# A nanobody interface on a DUF1659 domain-containing protein

The binder covered a helical face of the DUF1659 domain-containing protein from *Caballeronia hypogeia*, along with neighbouring strands and loops. This surface mixed hydrophobic side chains with acidic and basic ones. The structures and binding effects described here, however plausible, were computed and never measured.

Target sequence: MNATITSHQTAANGDPELHVFTFQVDGDGVPRSQQVTVRTARVLARELDNRTALDALMRAIASAQPSDYDALVGTRYEDT

Starting nanobody (VHH): QVQLVESGGGLVQAGDSLRLACAASGITSSFIYIGWFRQAPGKEREYIARIIIQFDFQYYADSVKGRYTISRDNAKNTAYLQMNSLKPEDTANYYCAAKTILRRNGRSEDVDYWGQGTQVTVSS

Predicted structure:
Amino acid sequence: MNATITSHQTAANGDPELHVFTFQVDGDGVPRSQQVTVRTARVLARELDNRTALDALMRAIASAQPSDYDALVGTRYEDT
Amino acid sequence: QVQLVESGGGLVQAGDSLRLACAASGITSSFIYIGWFRQAPGKEREYIARIIIQFDFQYYADSVKGRYTISRDNAKNTAYLQMNSLKPEDTANYYCAAKTILRRNGRSEDVDYWGQGTQVTVSS
Repeated sequence: MNATITSHQTAANGDPELHVFTFQVDGDGVPRSQQVTVRTARVLARELDNRTALDALMRAIASAQPSDYDALVGTRYEDT
Repeated sequence: QVQLVESGGGLVQAGDSLRLACAASGITSSFIYIGWFRQAPGKEREYIARIIIQFDFQYYADSVKGRYTISRDNAKNTAYLQMNSLKPEDTANYYCAAKTILRRNGRSEDVDYWGQGTQVTVSS
């Protein structure tokens, strides 16, 4: 499985925890697009096993500063 | 109020299968995941499996990989744990849990909900 960040969108209501990342998941069936808020990514980064592409993606979002969110767009993560 | 109710436990023989269900009621739309944990007498509670609701992605503890399958029925707000090739060491009280995020005073806080448990006993 792999996951690629395809976009970053600021929160419509100004809440910094509600910034949204869109990502594409592929290599585990039908390719599909998913979305996650920064706050959900932070919860998942704390609690998931660090072995999957999804875990790596969540950790990257959770560890980034808001000024660096746009720089995550285009980053690809793979299972280890 | 959120409630989680487990069902499907019972007494079975080694090698048998069981399917547990966790029925969720109340405000469930904000759940991040639903998961299963177990506790044998005199032991610490052990993580078994979880399903990430938004992505429908499943995680398993190494102790049950290949024998257990977690799934859900979105229409019924129910998560399932299919347990195959059961062994006496799988004997435990099995708990359903869910994680959500609540907003309080402009801040997000993690909240866990727990069911009361269902007993699984596997005899040799």

Numbering ran sequentially along each chain, without an antibody scheme, and swaps always refer to the binder. Each variant was built on the incumbent, the best design up to that point, and compared with it.

## The CDR2 edge and the helical face

The first variant combined F to M at position 57 in CDR2 with E to V at position 109 in CDR3. The phenylalanine had rested against target M1 and L54, while the glutamate had no lasting partner. This variant came out ahead in the prediction and became the incumbent. Methionine kept the same contacts, and valine stayed clear of the target. Elsewhere, binder I32 gained target T40, and binder K65 no longer sat near the like charge of target R51. These shifts may have helped, but neither swap could be credited alone.

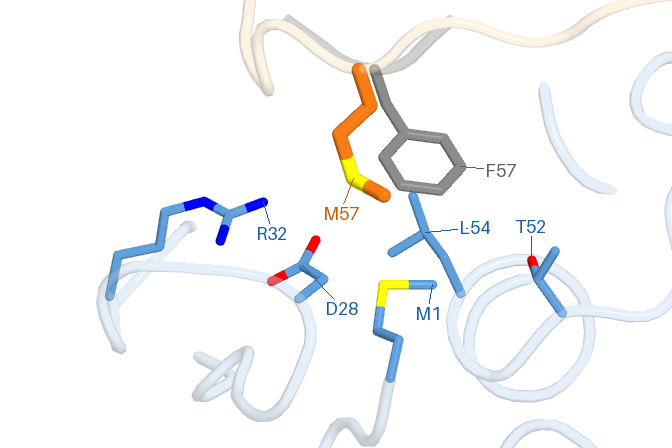
F to M at position 57 near target M1 and L54, with the old side chain gray, the new one orange and target residues blue. Here and below, any dashes link polar atoms that lie close in one sampled model; the description keeps to bonds found in a majority of the models.

The next swaps were I to H at position 32 in CDR1 and K to Y at position 99 in CDR3. The isoleucine had lain on target T40, V43 and L44. The lysine had leaned on target V43 and E47, forming a salt bridge with the latter. The variant was far inferior by the score, and no reliable binding pose emerged. Putting a polar ring on a hydrophobic patch and removing a charge pair were both plausible causes.

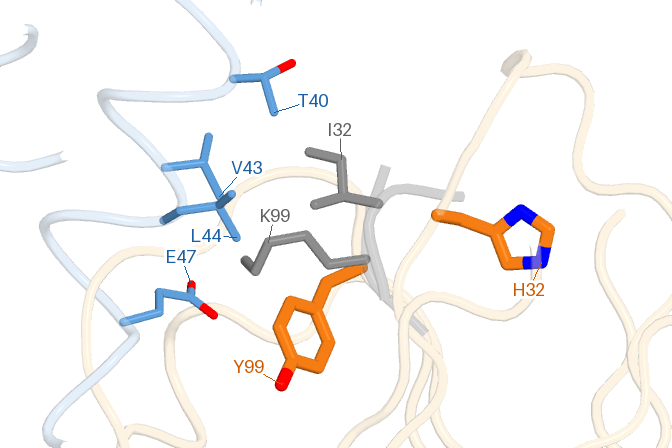
I to H at position 32 and K to Y at position 99, overlaid on the earlier pose with target T40, V43, L44 and E47.

Another variant carried Y to F at position 59 in CDR2, K to H at position 99 and S to R at position 108 in CDR3. The tyrosine had contacted target L48, the lysine target V43 and E47, and the serine had hydrogen-bonded to target E17 and R39. The combination was expected to reduce affinity sharply, and its placement was uncertain. Histidine, mostly uncharged at neutral pH, probably could not replace the lysine's salt bridge, and arginine may have crowded the serine's site.

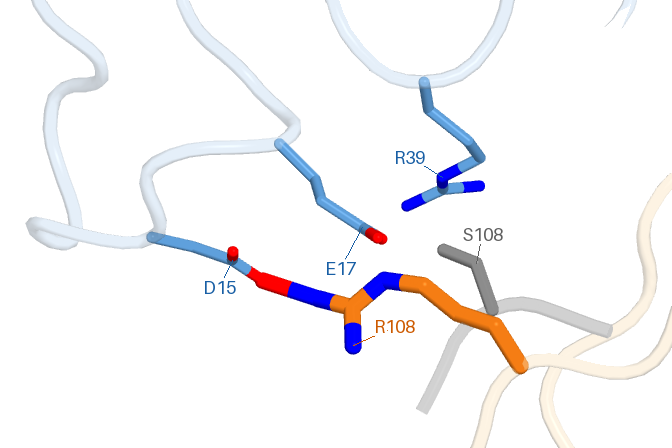
S to R at position 108, with target D15, E17 and R39.

Y to R at position 59 was then paired with R to G at position 103 in CDR3. The tyrosine had lain against target L48, and the arginine had formed salt bridges with target D15 and E17 while sitting near target R39. This pair came out far behind, with no dependable pose predicted. Glycine could not supply those bridges, and a charge at position 59 may have suited the target leucine poorly.

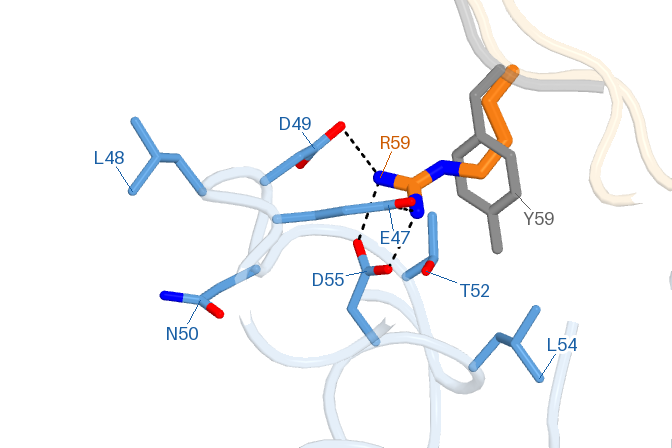
Y to R at position 59, with target residues including E47, L48, D49 and D55.

I to K at position 32 accompanied Q to R at position 54 in CDR2. The isoleucine had covered target T40, V43 and L44, and the glutamine had hydrogen-bonded to the backbone of target Q35. By the score, the result was far inferior. The complex could not be modelled with confidence, but burying a lysine's charge against the hydrophobic helix surface would probably have been costly.

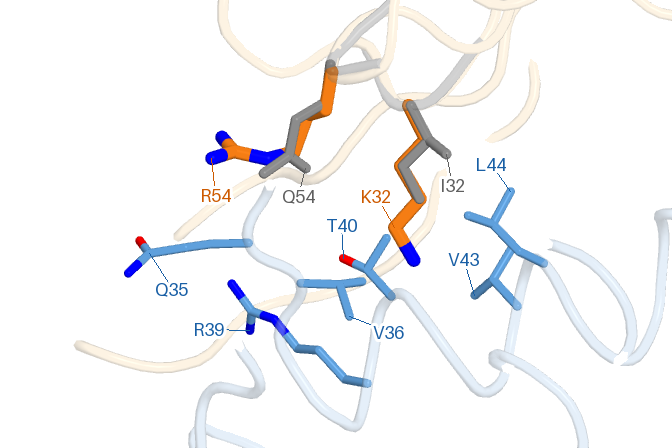
I to K at position 32 and Q to R at position 54, superimposed on the earlier pose with target Q35, T40, V43 and L44.

## The charged residues along the helix

Within CDR3, S to N at position 108 was combined with D to T at position 110. The serine had bonded to target E17 and R39. The aspartate had touched target V43 and formed a salt bridge with target R46, though it lay near target E47. The variant came out behind in the prediction. Asparagine kept the hydrogen bond to E17 but merely rested against R39, while threonine only grazed V43. The lost bridge to R46 may have outweighed any relief from repulsion by E47.

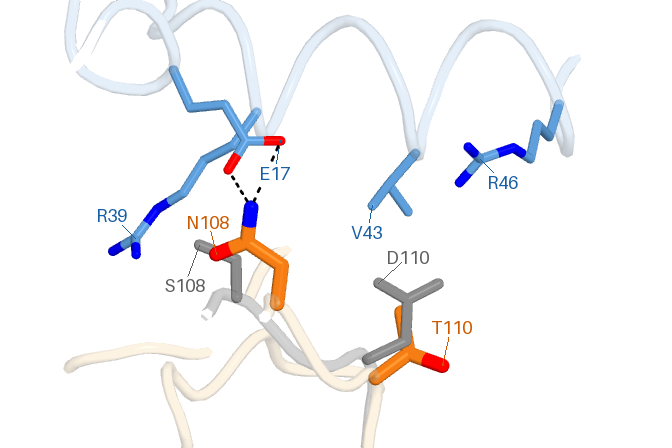
S to N at position 108 and D to T at position 110, with target E17, R39, V43 and R46.

The following variant made I to M at position 101 in CDR3, which had lain on target R39 and V43, and S to D at position 108, which had linked target E17 and R39. These swaps were expected to reduce affinity. Methionine preserved the isoleucine's contacts, although binder I32 lost target T40. Aspartate gained a salt bridge to R39 but brought its negative charge close to E17. Between opposite charges, a small neutral hydroxyl appeared to be the better compromise.

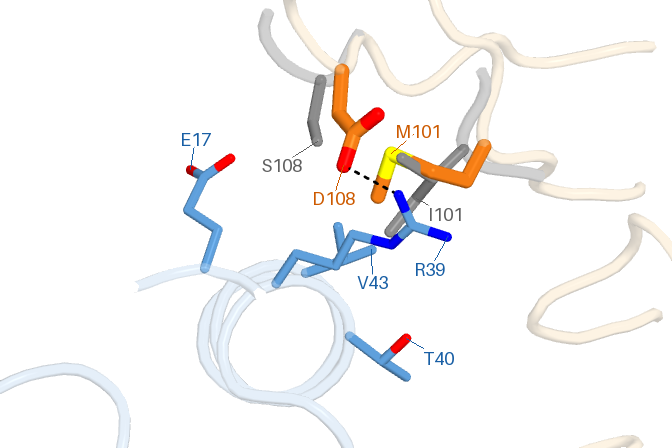
I to M at position 101 and S to D at position 108, with target E17, R39, T40 and V43.

Y to W at position 33 in CDR1 and R to L at position 50 in CDR2 both concerned target E47. The tyrosine had lain against that residue and hydrogen-bonded to it, and the arginine had bonded to its backbone. The pair was inferior by the score. Tryptophan still touched E47, leucine only brushed target L48, and binder I52 gained contact with L48. Both hydrogen bonds were gone, and the added hydrophobic contact apparently did not compensate.

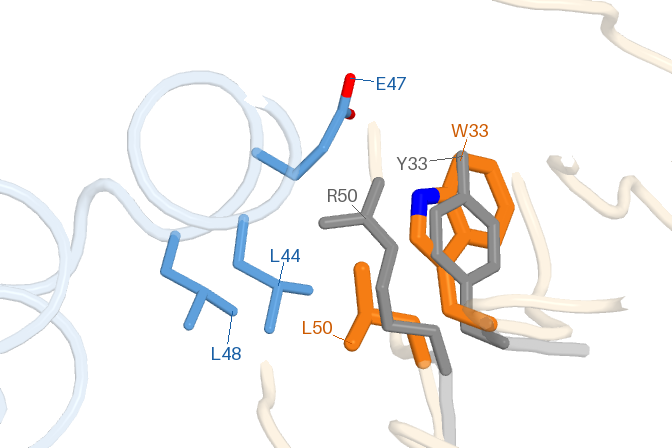
Y to W at position 33 and R to L at position 50, with target L44, E47 and L48.

Next came I to D at position 32 and D to E at position 110. The isoleucine had sat on target T40, V43 and L44, and the aspartate had touched target V43 and paired with target R46, close to target E47. The prediction put this variant far behind and yielded no trustworthy pose. A carboxylate on the hydrophobic patch was the likelier cause, although the longer acid at position 110 may also have fitted badly.

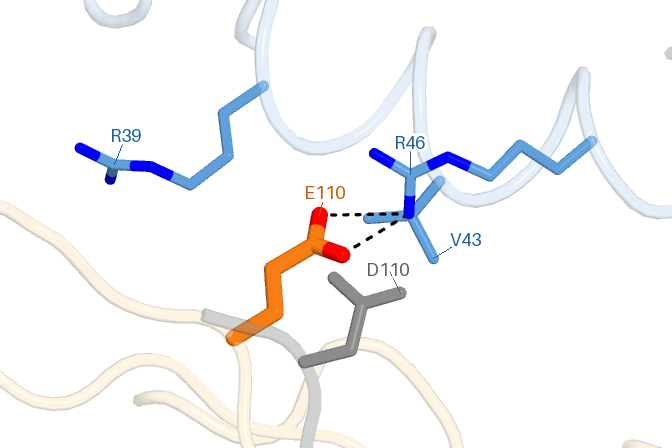
D to E at position 110, with target R39, V43 and R46.

## The loop margins and the contacts beside them

One variant brought together S to N at position 30 in CDR1, Y to L at position 59 and R to V at position 104 in CDR3. Only the tyrosine had a persistent contact, with target L48. The set was expected to enhance affinity, and all three swaps passed into the new incumbent. Leucine touched L48 only lightly, and the other new residues had no stable partners. Binder F55 gained a backbone hydrogen bond to target Q34, while binder M57 drew back from target M1 and L54. The smaller residue at position 59 may have let CDR2 settle differently, though its effect was not isolated.

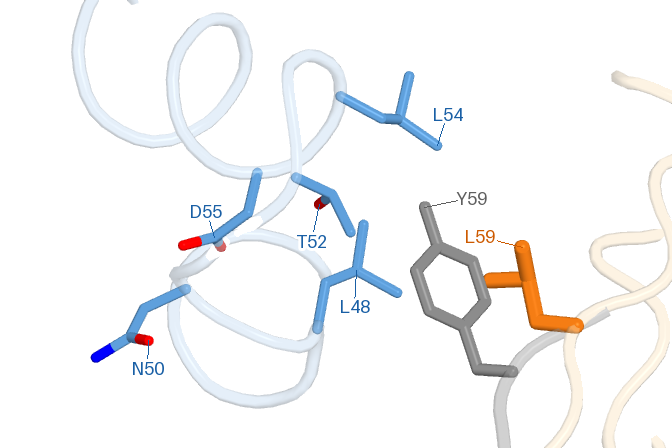
Y to L at position 59, with target L48, N50, T52, L54 and D55.

Y to W at position 33 was tried again, now with R to E at position 50. The tyrosine had contacted and hydrogen-bonded to target E47, and the arginine had held it through both a backbone hydrogen bond and a salt bridge. A large reduction in affinity was predicted, and the binder found no convincing placement. The charge reversal probably turned attraction to E47 into repulsion.

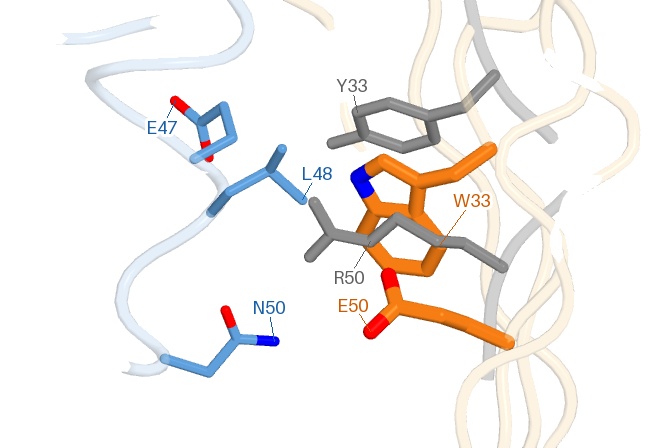
Y to W at position 33 and R to E at position 50, with target E47, L48 and N50.

F to L at position 31 in CDR1 and R to K at position 107 in CDR3 replaced residues that had no consistent contact with the target. The variant was superior by the score and took over as the incumbent, with both swaps retained. Neither new side chain engaged the target, and the only addition was the approach of binder D62 to the like-charged target D49. The contacts did not explain the gain.

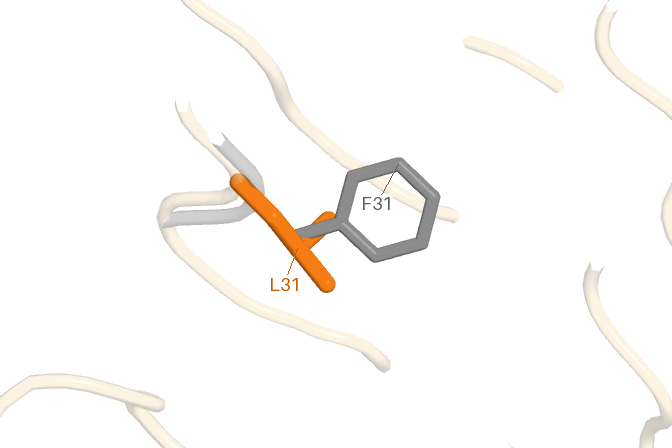
F to L at position 31, with no target residue near enough to be drawn.

A further variant combined I to T at position 101, R to K at position 103 and S to T at position 108. The isoleucine had covered target R39 and V43, the arginine had paired with target D15 and E17, and the serine had bonded to target E17 and R39. It came out behind in the prediction. Lysine kept the salt bridges, but T101 barely reached its partners and T108 lost the bond to R39. Binder Q54 shifted from target Q35 to V36 and T37, binder F55 lost its backbone bond, and binder I32 left target L44. A looser CDR3 fit may have displaced the other loops.

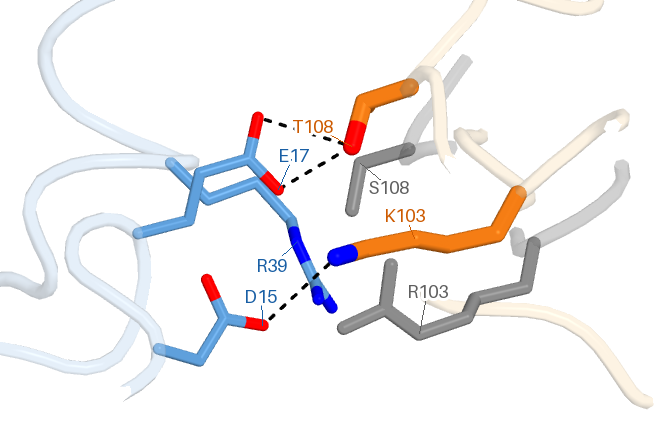
R to K at position 103 and S to T at position 108, with target D15, E17 and R39.

## CDR2 and the target's strands and helices

R to Y at position 50 was paired with D to N at position 56 in CDR2. The arginine had engaged both the backbone and the charge of target E47, while the aspartate had only skimmed target R32. This variant was far inferior by the score. Tyrosine kept the backbone bond and touched target L48, but could form no salt bridge. Asparagine had no steady partner, and binder I32 lost target V43. The result suggested that the charge at position 50 mattered, although neutralizing position 56 may have contributed.

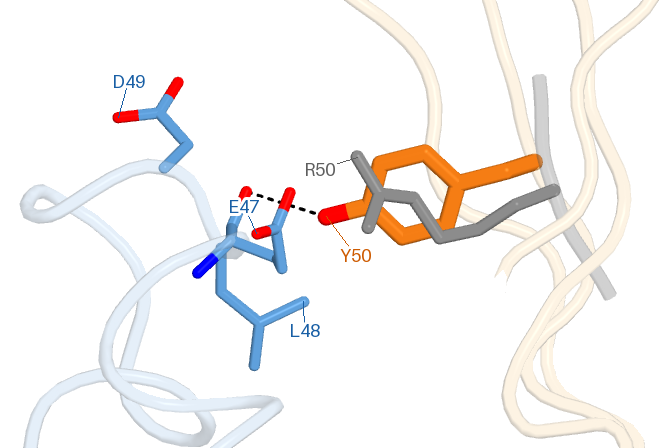
R to Y at position 50, with target E47, L48 and D49.

M to Q at position 57 and L to W at position 59 altered residues in light contact, the methionine with target V25, R32 and L54 and the leucine with target L48 and L54. Together they were expected to reduce affinity greatly. Glutamine hydrogen-bonded to R32 and rested on L54, and tryptophan pressed against L48 and L54. Binder I32 again lost target V43, so a closer fit at this edge may have come at the expense of the helical face.

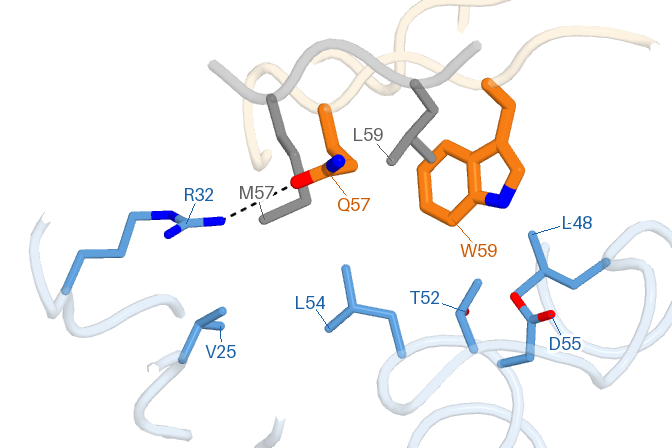
M to Q at position 57 and L to W at position 59, with target V25, R32, L48 and L54.

D to N at position 56 returned alongside S to R at position 108. The aspartate had grazed target R32, and the serine had hydrogen-bonded to target E17 and R39. In the prediction, this pair fell far behind. Arginine formed salt bridges with target D15 and E17 and lay against R39, but the serine's bond to R39 was gone, asparagine made no lasting contact and binder I32 lost target V43. The arginine's bulk, beside another positive residue, may have cancelled the benefit of its bridges. The swap at position 56 remained an alternative explanation.

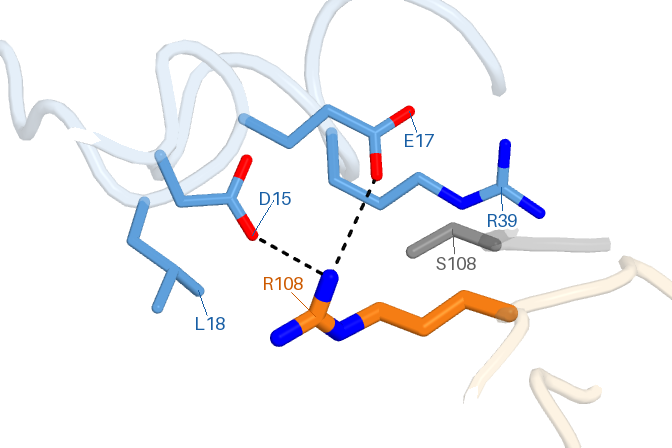
S to R at position 108, with target D15, E17, L18 and R39.

M to I at position 57 was combined with T to V at position 100 in CDR3. The methionine had brushed target V25, R32 and L54, and the threonine had no regular partner. The score rated the variant inferior. Isoleucine settled against L54, as did binder F55, while valine stayed out of contact and binder I32 lost target V43. Firmer contact with L54 may again have pulled the binder away from the helical face.

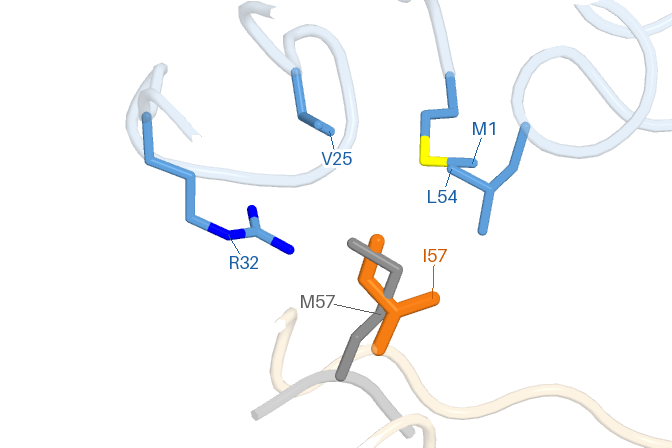
M to I at position 57, with target M1, V25, R32 and L54.

F to R at position 55 in CDR2 was made together with D to E at position 110. The phenylalanine had nestled among target F23, Q34, V36, L44 and M58, with a backbone hydrogen bond to Q34. The aspartate had touched target V43 and paired with target R46 near E47. The swaps were expected to reduce affinity severely, and no credible pose was obtained. A charged group in that largely hydrophobic pocket was the probable cause, though glutamate at position 110 was never tested alone.

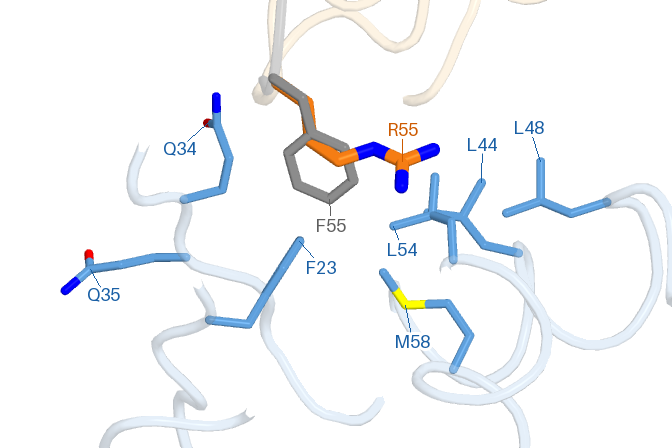
F to R at position 55, overlaid on the earlier pose with target F23, Q34, L44 and M58.

## The whole interface

The best design overall was the variant that introduced L31 and K107, and it also inherited N30, M57, L59, V104 and V109. It was far superior to the start by the score, although its predicted interface was only moderately confident.

Final sequence: QVQLVESGGGLVQAGDSLRLACAASGITSNLIYIGWFRQAPGKEREYIARIIIQFDMQLYADSVKGRYTISRDNAKNTAYLQMNSLKPEDTANYYCAAKTILRVNGKSVDVDYWGQGTQVTVSS

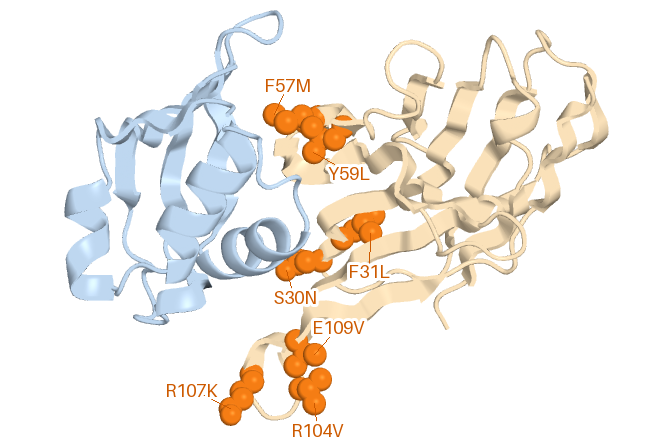
The final complex, with the target pale blue, the binder pale orange and side chains that differ from the start as orange spheres.

## What the target wanted from a binder

Because swaps were made in groups, the preferences at single positions remained inferences. The predictions favored a hydrophobic core, with binder F55 in the pocket lined by target F23, V36, L44 and M58, and isoleucines at binder positions 32, 52 and 101 along the helix bearing target V43 and L44. Binder Q54 added a hydrogen bond to the backbone of target Q35.

Around this core, they favored matched polar partners. Target E47 was best served by a hydrogen-bonding tyrosine at position 33 and positive side chains at positions 50 and 99. Target D15 and E17 suited arginine at position 103, target R46 suited aspartate at position 110, and the site between target E17 and R39 suited a small, neutral serine at position 108.

The predictions disfavored polar or charged replacements at positions 32 and 55, the removal of established salt bridges, and larger residues at position 108. At the edge, light contact from methionine at position 57 and leucine at position 59 fared better than tighter packing. Every predicted gain came from variants that changed the margins and kept the central side chains.